# A nanobody against the helical face of a TusE/DsrC/DsvC sulfur relay protein

A helical glutamate, cradled by hydrogen bonds from the nanobody's CDR2 loop, was the most distinctive residue of the modelled site. It belonged to the target, a TusE/DsrC/DsvC family sulfur relay protein from Gammaproteobacteria. Structures and outcomes were computed rather than measured, with each mutation's effect inferred from how a structure prediction model rated the interface.

Target sequence: MMTQTTSGKMQTNPYAIYNLAVCVDGREILTDQEGYIQDMDDWSEGFSKALAEREGLQLNEEHWEVIRYIRHYHEEHRVQAPVRDMIRHFSKAWGKERGNNRYLHEIFPKGGPQKQGNRLAGIRKTKGEH

Starting nanobody: QVQLQESGGGLVQPGGSLRLSCAASGSGSIIYFMGWYRQAPGKQREQVATIGSAGTTYYADSVKGRFTISRDNAKNTVYLQMNSLKPEDTAVYYCNADYYTRSFDSGESWGQGTQVTVSS

Folding the sequences together gives this model.
Amino acid sequence: MMTQTTSGKMQTNPYAIYNLAVCVDGREILTDQEGYIQDMDDWSEGFSKALAEREGLQLNEEHWEVIRYIRHYHEEHRVQAPVRDMIRHFSKAWGKERGNNRYLHEIFPKGGPQKQGNRLAGIRKTKGEH
Amino acid sequence: QVQLQESGGGLVQPGGSLRLSCAASGSGSIIYFMGWYRQAPGKQREQVATIGSAGTTYYADSVKGRFTISRDNAKNTVYLQMNSLKPEDTAVYYCNADYYTRSFDSGESWGQGTQVTVSS
């Protein structure tokens, strides 16, 4: 059930969408128009899989390691992981040829680790996404 | 918080094999990755191999095709199978782990090191 009305942004444009949902095991998990989760407590690995499928991304081991890092970073710091911190971490984990900004954008082609990665990790979109 | 216990070092002839083990302990910690570094006398410590929480591996160019890193998640243990050893592989090998704890703090741990000597 993708049932957010046009509230908050009343527009005559029929393409204006205020909330969407991702279906996970028969439950609808609310997101915004871009796929950012509305309630981070609703996240599961099933959410990541369903959203990745909608975005045309086949999740592999590298994706899951980034998703886990992003979630844990937010648990520790209460802000989104900066790409520089991801690079520092993954250059150690994967070596410099894969632990860099270009490769992270390659595996997350729809907005890079800071956008597609945060959406998949179920980190809510905030004004303080640093 | 995470403690690392290495084993498996020793003396071996060129062309021989050794298997290093590193067991991680520390309740409530989640391991991001574990791996092996080595340091020969007079040289900087260098990364040898790393394995991530979902199985992604990294190998230094000098050991690709000869060394294999693997993991037993049930035991929180990583292994480094070292084949076709060369005198240049002689070093102290250190286990390393990056992790986070139940209190959501990240951390890094190092083992004490195990000597590998490749000599006739």

Numbering is sequential along each chain and follows no antibody scheme. Each round mutated the reference, the best nanobody up to that point, and only improvements were carried forward.

## CDR2 and CDR3 at the target's glutamates

Round 1 changed serine 53 to threonine in CDR2. The serine hydrogen-bonded to target Arg68 and, through its backbone, to Glu65. Predicted affinity fell sharply. The nanobody could no longer be placed reliably, perhaps because this turn had little room for a branched side chain.

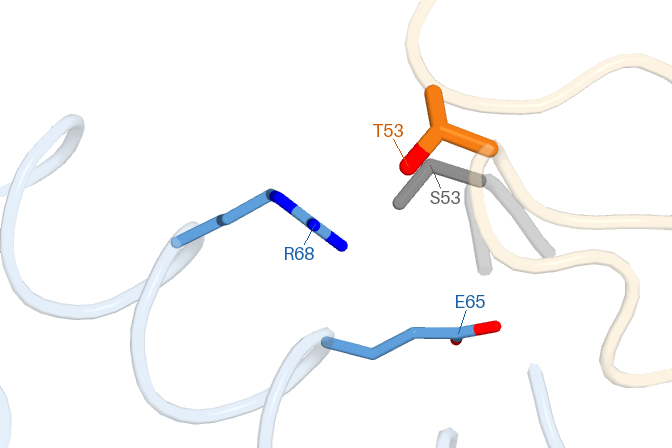
Serine 53 to threonine beside target Glu65 and Arg68, with the old side chain gray, the new one orange and target residues blue. Throughout, dashed lines are the polar contacts of just the one model drawn; the discussion ignores those that don't recur across predictions.

In round 2, aspartate 105 to arginine replaced a CDR3 residue lying near the like charge of target Glu76. The mutant was predicted to bind worse. Arg105 formed a salt bridge with Glu76, but binder Ser53 and Gly55 lost their backbone hydrogen bonds to target Glu65, which may have outweighed the gain.

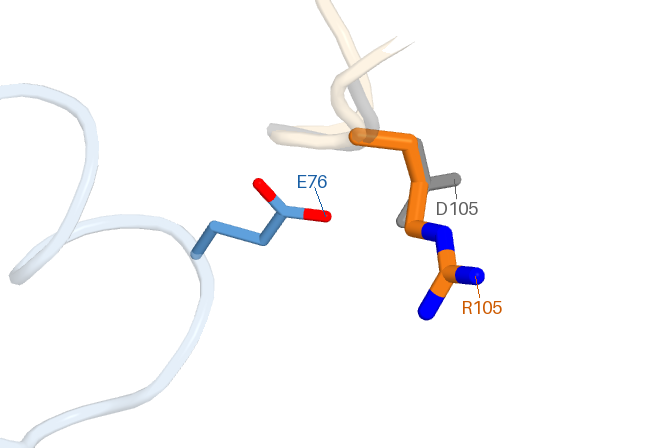
Aspartate 105 to arginine beside target Glu76.

Round 3 changed alanine 54 to serine in CDR2, where the alanine rested against target Glu61 and Glu65 and made a backbone hydrogen bond to the latter. This was predicted to destabilize the complex greatly. No dependable binding geometry emerged, suggesting that an added hydroxyl suited this snug position poorly.

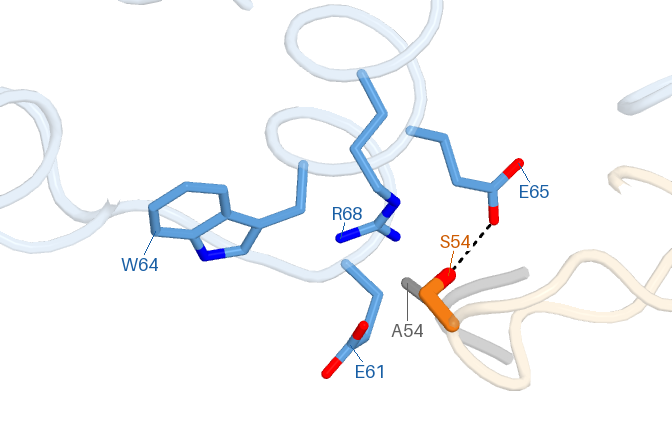
Alanine 54 to serine among target Glu61, Trp64, Glu65 and Arg68.

Round 4 changed threonine 101 to aspartate, at a CDR3 position without persistent target contact. Predicted affinity rose, and the mutant became the reference. Asp101 made no lasting contact either, but its neighbour Arg102 gained a salt bridge with target Glu75, so the benefit may have come from repositioning the loop.

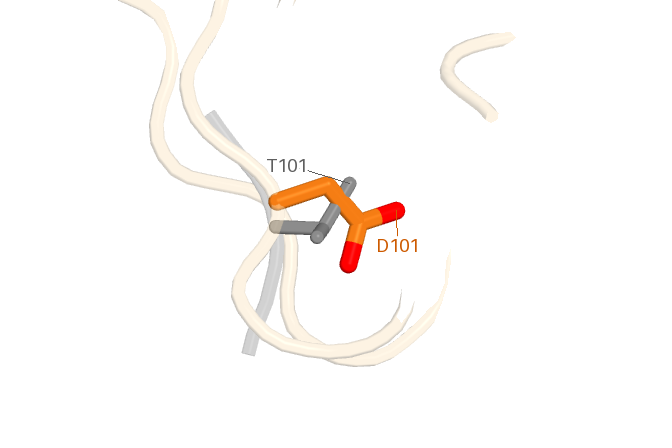
Threonine 101 to aspartate, with no target residue near enough to be drawn.

## Aromatic contacts and the CDR3 edge

Round 5 changed tyrosine 100 to asparagine, removing a CDR3 ring that lay against target His72 and Glu76. The design was predicted to bind far worse. Its placement became uncertain, plausibly because a short amide could not replace the ring's broad surface.

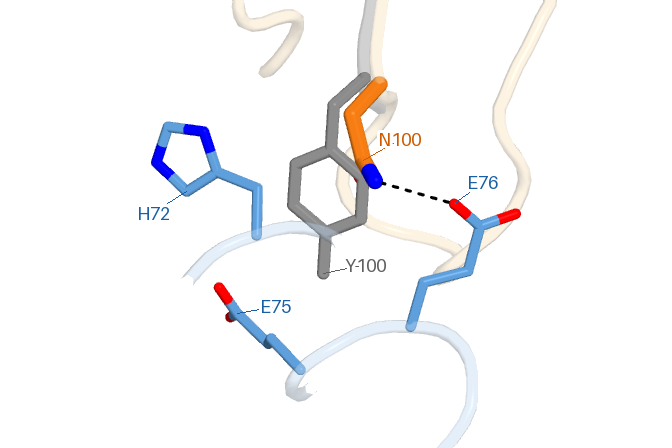
Tyrosine 100 to asparagine near target His72, Glu75 and Glu76.

In round 6, phenylalanine 33 to tyrosine added a hydroxyl to a CDR1 ring nestled against target His89, Lys92 and Ala93. Predicted affinity dropped steeply. No reliable arrangement was found; the hydroxyl may have lacked either room or a polar partner.

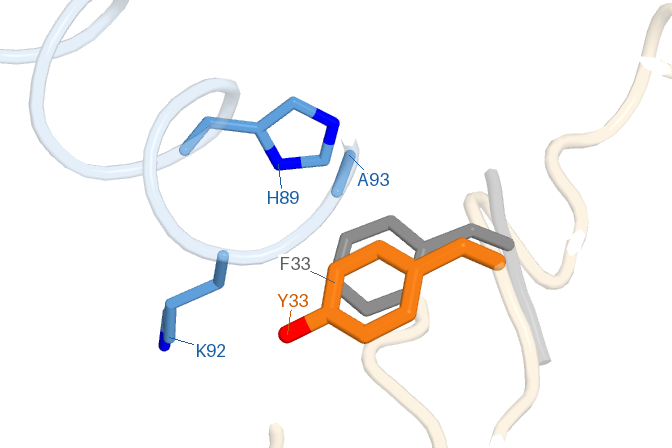
Phenylalanine 33 to tyrosine beside target His89, Lys92 and Ala93.

Round 7 changed aspartate 105 to glycine. In the current reference, the aspartate had no consistent target contact. The mutation was predicted to stabilize the complex and joined Asp101 in the reference. Gly105 only grazed target Glu76, so contacts did not explain the gain. Since arginine had also removed the negative charge, glycine's small size or backbone freedom may have mattered.

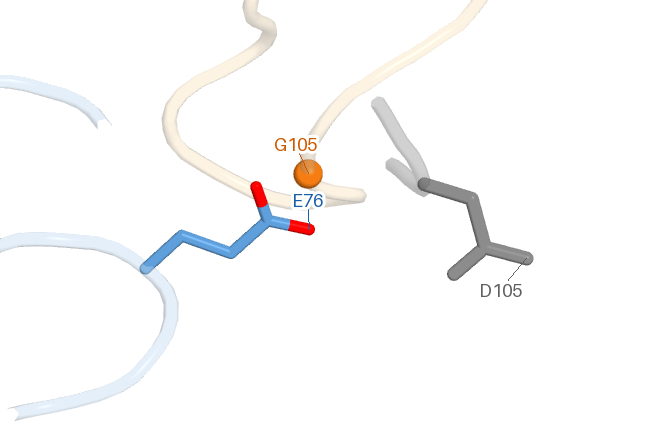
Aspartate 105 to glycine near target Glu76.

Round 8 changed serine 106 to tyrosine in CDR3. Both the backbone and side chain of the serine hydrogen-bonded to target Glu76. Predicted affinity fell. Tyr106 instead leaned on and hydrogen-bonded to target His89, and other binder residues gained contacts with target Lys92. These apparently failed to repay the loss of the Glu76 bonds and of binder Ser53's backbone bond to target Arg68.

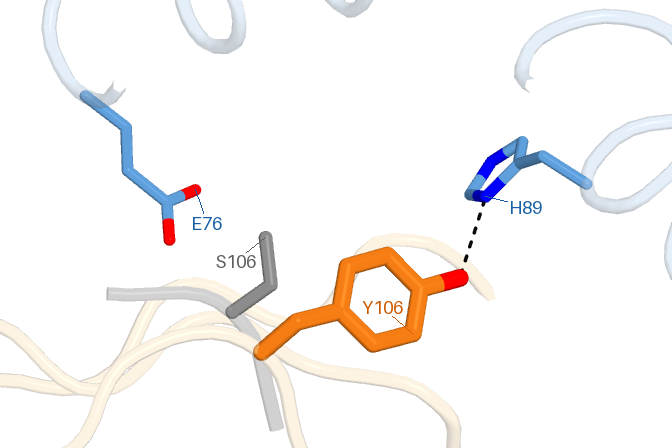
Serine 106 to tyrosine with target Glu76 and His89.

## The CDR2 turn and the surface around the target's histidines

In round 9, alanine 54 to valine enlarged the side chain touching target Glu61 and Glu65. A large fall in predicted affinity followed. Val54 kept those contacts and reached target Trp64, but binder Ser53 lost its hydrogen bonds to target Arg68. The added bulk probably displaced this neighbour.

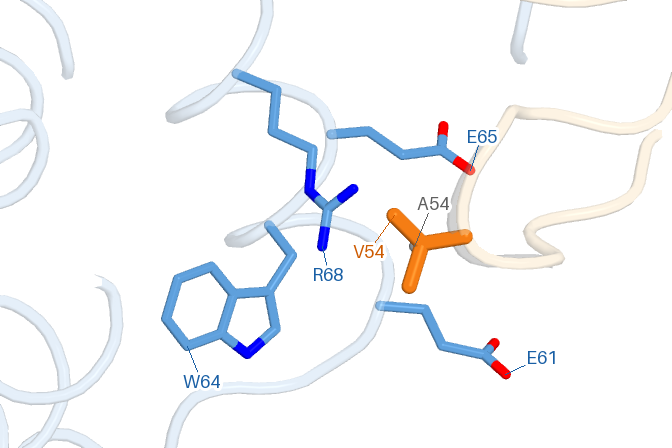
Alanine 54 to valine among target Glu61, Trp64, Glu65 and Arg68.

Round 10 changed tyrosine 32 to phenylalanine in CDR1, where the ring sat against target Tyr69, His72 and His89. Predicted affinity was essentially unchanged, and the reference kept tyrosine. Phe32 preserved the same packing while binder Asp98 gained a hydrogen bond to target His89, suggesting that the hydroxyl was dispensable.

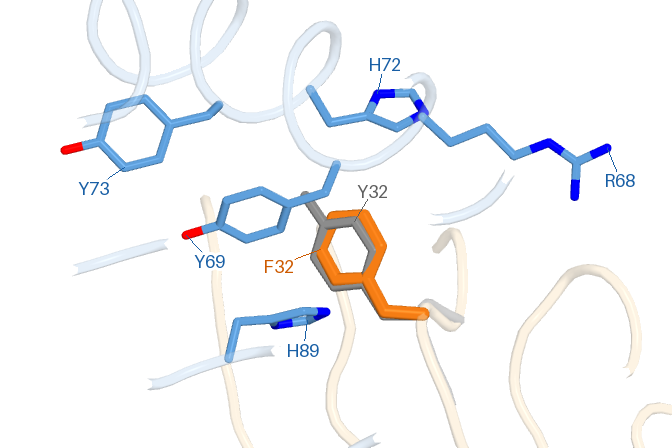
Tyrosine 32 to phenylalanine near target Tyr69, His72 and His89.

Round 11 changed aspartate 98 to glutamine, neutralizing a CDR3 residue salt-bridged to target Lys92. The mutant was predicted to bind about as well and was not retained. Gln98 scarcely reached the lysine, implying that the bridge added little net stability, as is common for charge pairs that compete with water.

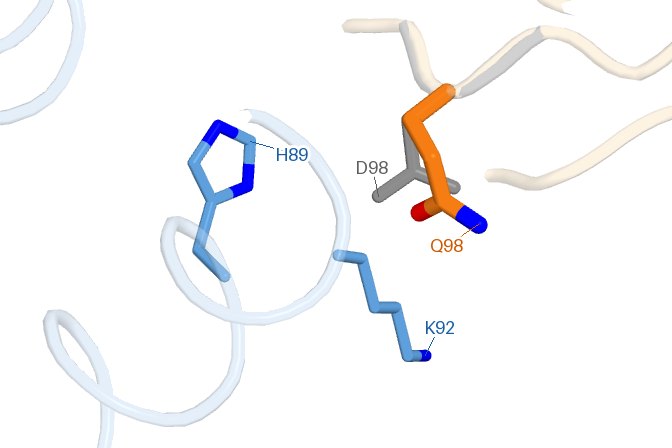
Aspartate 98 to glutamine beside target His89 and Lys92.

In round 12, serine 106 to phenylalanine removed the hydroxyl bonded to target Glu76. This was predicted to destabilize the complex severely. Phe106 kept the backbone bond and lay against target Tyr69, His72, Tyr73 and Glu76, and new polar contacts formed elsewhere. However, binder Ser53 lost its bonds to target Glu65 and Arg68. Both aromatic replacements thus seemed to gain local packing at the expense of CDR2.

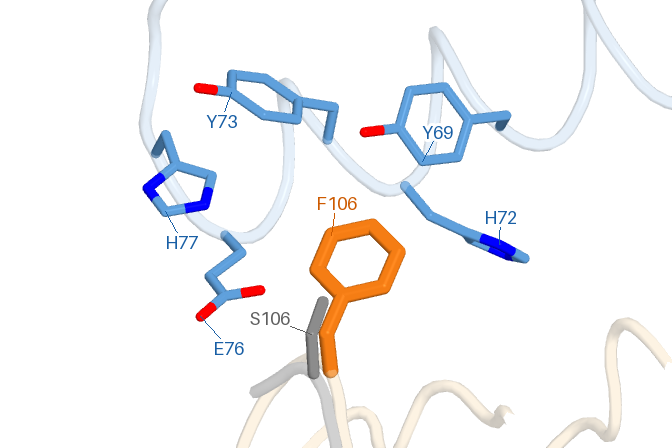
Serine 106 to phenylalanine among target Tyr69, His72, Tyr73 and Glu76.

Round 13 changed tyrosine 32 to histidine, placing a smaller, more polar ring at the position contacting target Tyr69, His72 and His89. The nanobody was predicted to bind much worse. His32 left that patch and merely brushed target Glu76, while binder Asp98 lost its salt bridge and Tyr100 its packing against Glu76. Given the tolerance for phenylalanine, the patch appeared to prefer a larger hydrophobic ring.

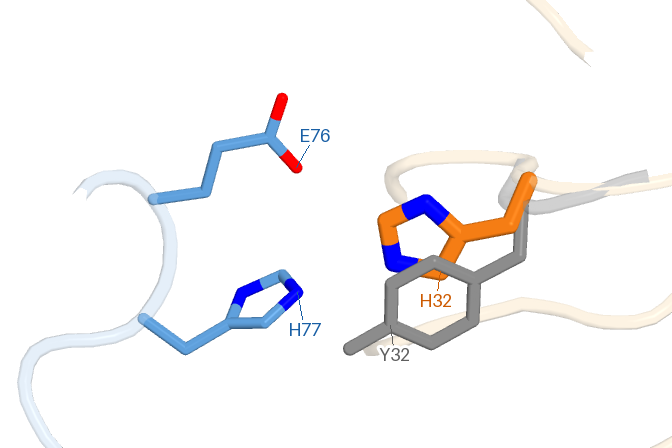
Tyrosine 32 to histidine near target Glu76 and His77, with the old binder superimposed on the new pose.

## CDR2 around target Glu65

Round 14 changed glycine 55 to aspartate, at a position whose backbone hydrogen-bonded to target Glu65. Predicted affinity fell a long way. Asp55 made only glancing contact with Glu65, binder Ser53 lost its bonds to target Arg68, and binder Thr56 slipped off target Trp94. Charge repulsion and strain in the turn were both plausible causes.

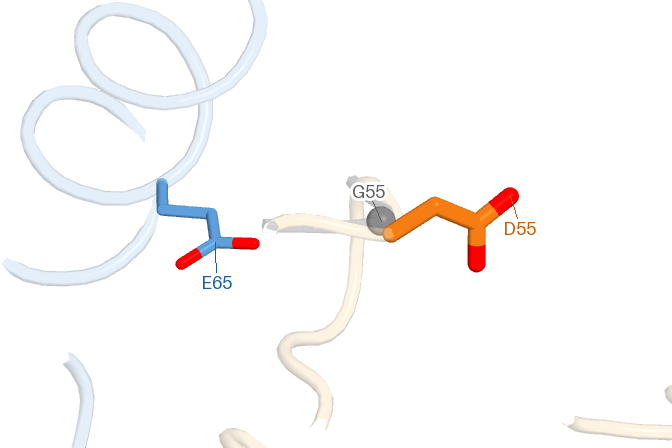
Glycine 55 to aspartate beside target Glu65.

Round 15 changed threonine 56 to alanine. The threonine touched target Trp94 and bonded to Glu65 through both backbone and hydroxyl. Predicted affinity held roughly steady, and the reference stood. Ala56 retained only the backbone bond, suggesting that the main chain mattered more here than the side chain.

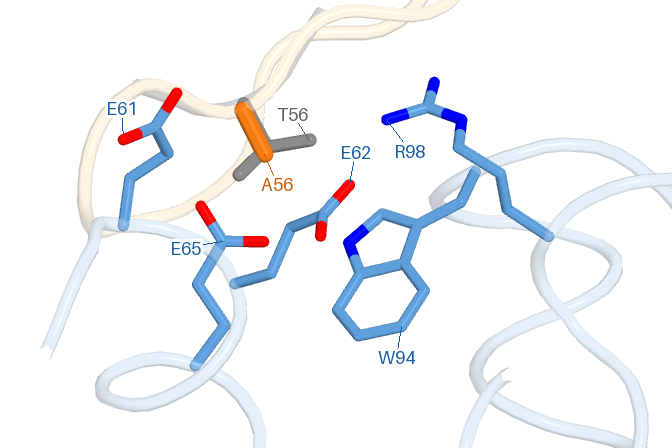
Threonine 56 to alanine near target Glu61, Glu65 and Trp94.

In round 16, alanine 54 to leucine extended the methyl group that met target Glu61 and Glu65. The mutant was predicted to bind worse. Leu54 also reached target Trp64 and Arg68, but binder positions 53 to 55 lost their backbone bonds to Glu65. Extra bulk again seemed to disturb the turn, although the contacts did not explain why leucine cost less than serine or valine.

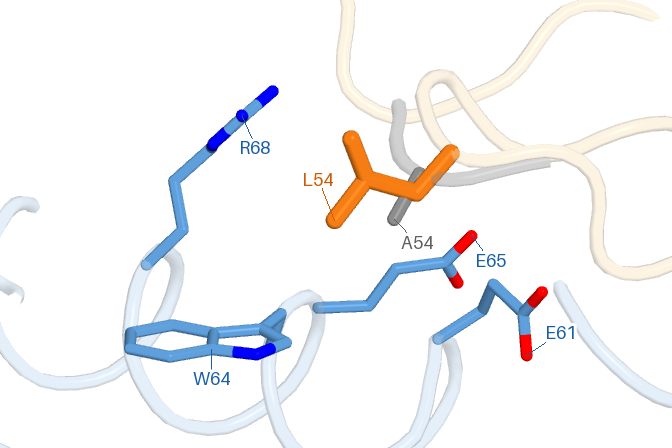
Alanine 54 to leucine among target Glu61, Trp64, Glu65 and Arg68.

## The whole interface

The best design combined threonine 101 to aspartate with aspartate 105 to glycine. It was predicted to bind far better than the starting nanobody, and its interface was modelled with confidence.

Final nanobody: QVQLQESGGGLVQPGGSLRLSCAASGSGSIIYFMGWYRQAPGKQREQVATIGSAGTTYYADSVKGRFTISRDNAKNTVYLQMNSLKPEDTAVYYCNADYYDRSFGSGESWGQGTQVTVSS

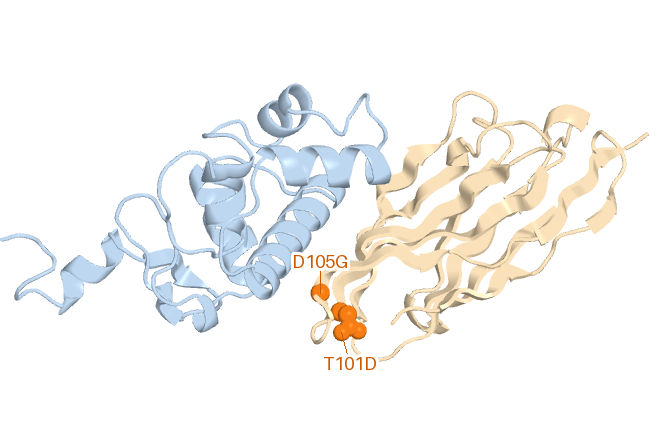
The final complex, with the target pale blue, the binder pale orange and the side chains that differ from the start as orange spheres.

The predictions favored a compact CDR2 turn of Ser53, Ala54 and Gly55, presenting its backbone to target Glu65 while Ser53 held target Arg68. They also favored aromatic rings on the binder: tyrosine or phenylalanine at 32 against target Tyr69, His72 and His89, phenylalanine at 33 against His89, Lys92 and Ala93, and tyrosine at 100 against His72, Glu75 and Glu76. Elsewhere in CDR3, the preferred residues were serine at 106 for bonding to target Glu76, glycine at 105, and aspartate at 101 beside the salt-bridging Arg102. The side chains of binder Thr56 and Asp98 appeared less important.

The changes to avoid, by these predictions, were larger residues at 53 to 55, more polar replacements for the rings, and aromatics at 106. Added contacts never raised predicted affinity when they came at the cost of CDR2's hydrogen bonds to target Glu65 or Arg68.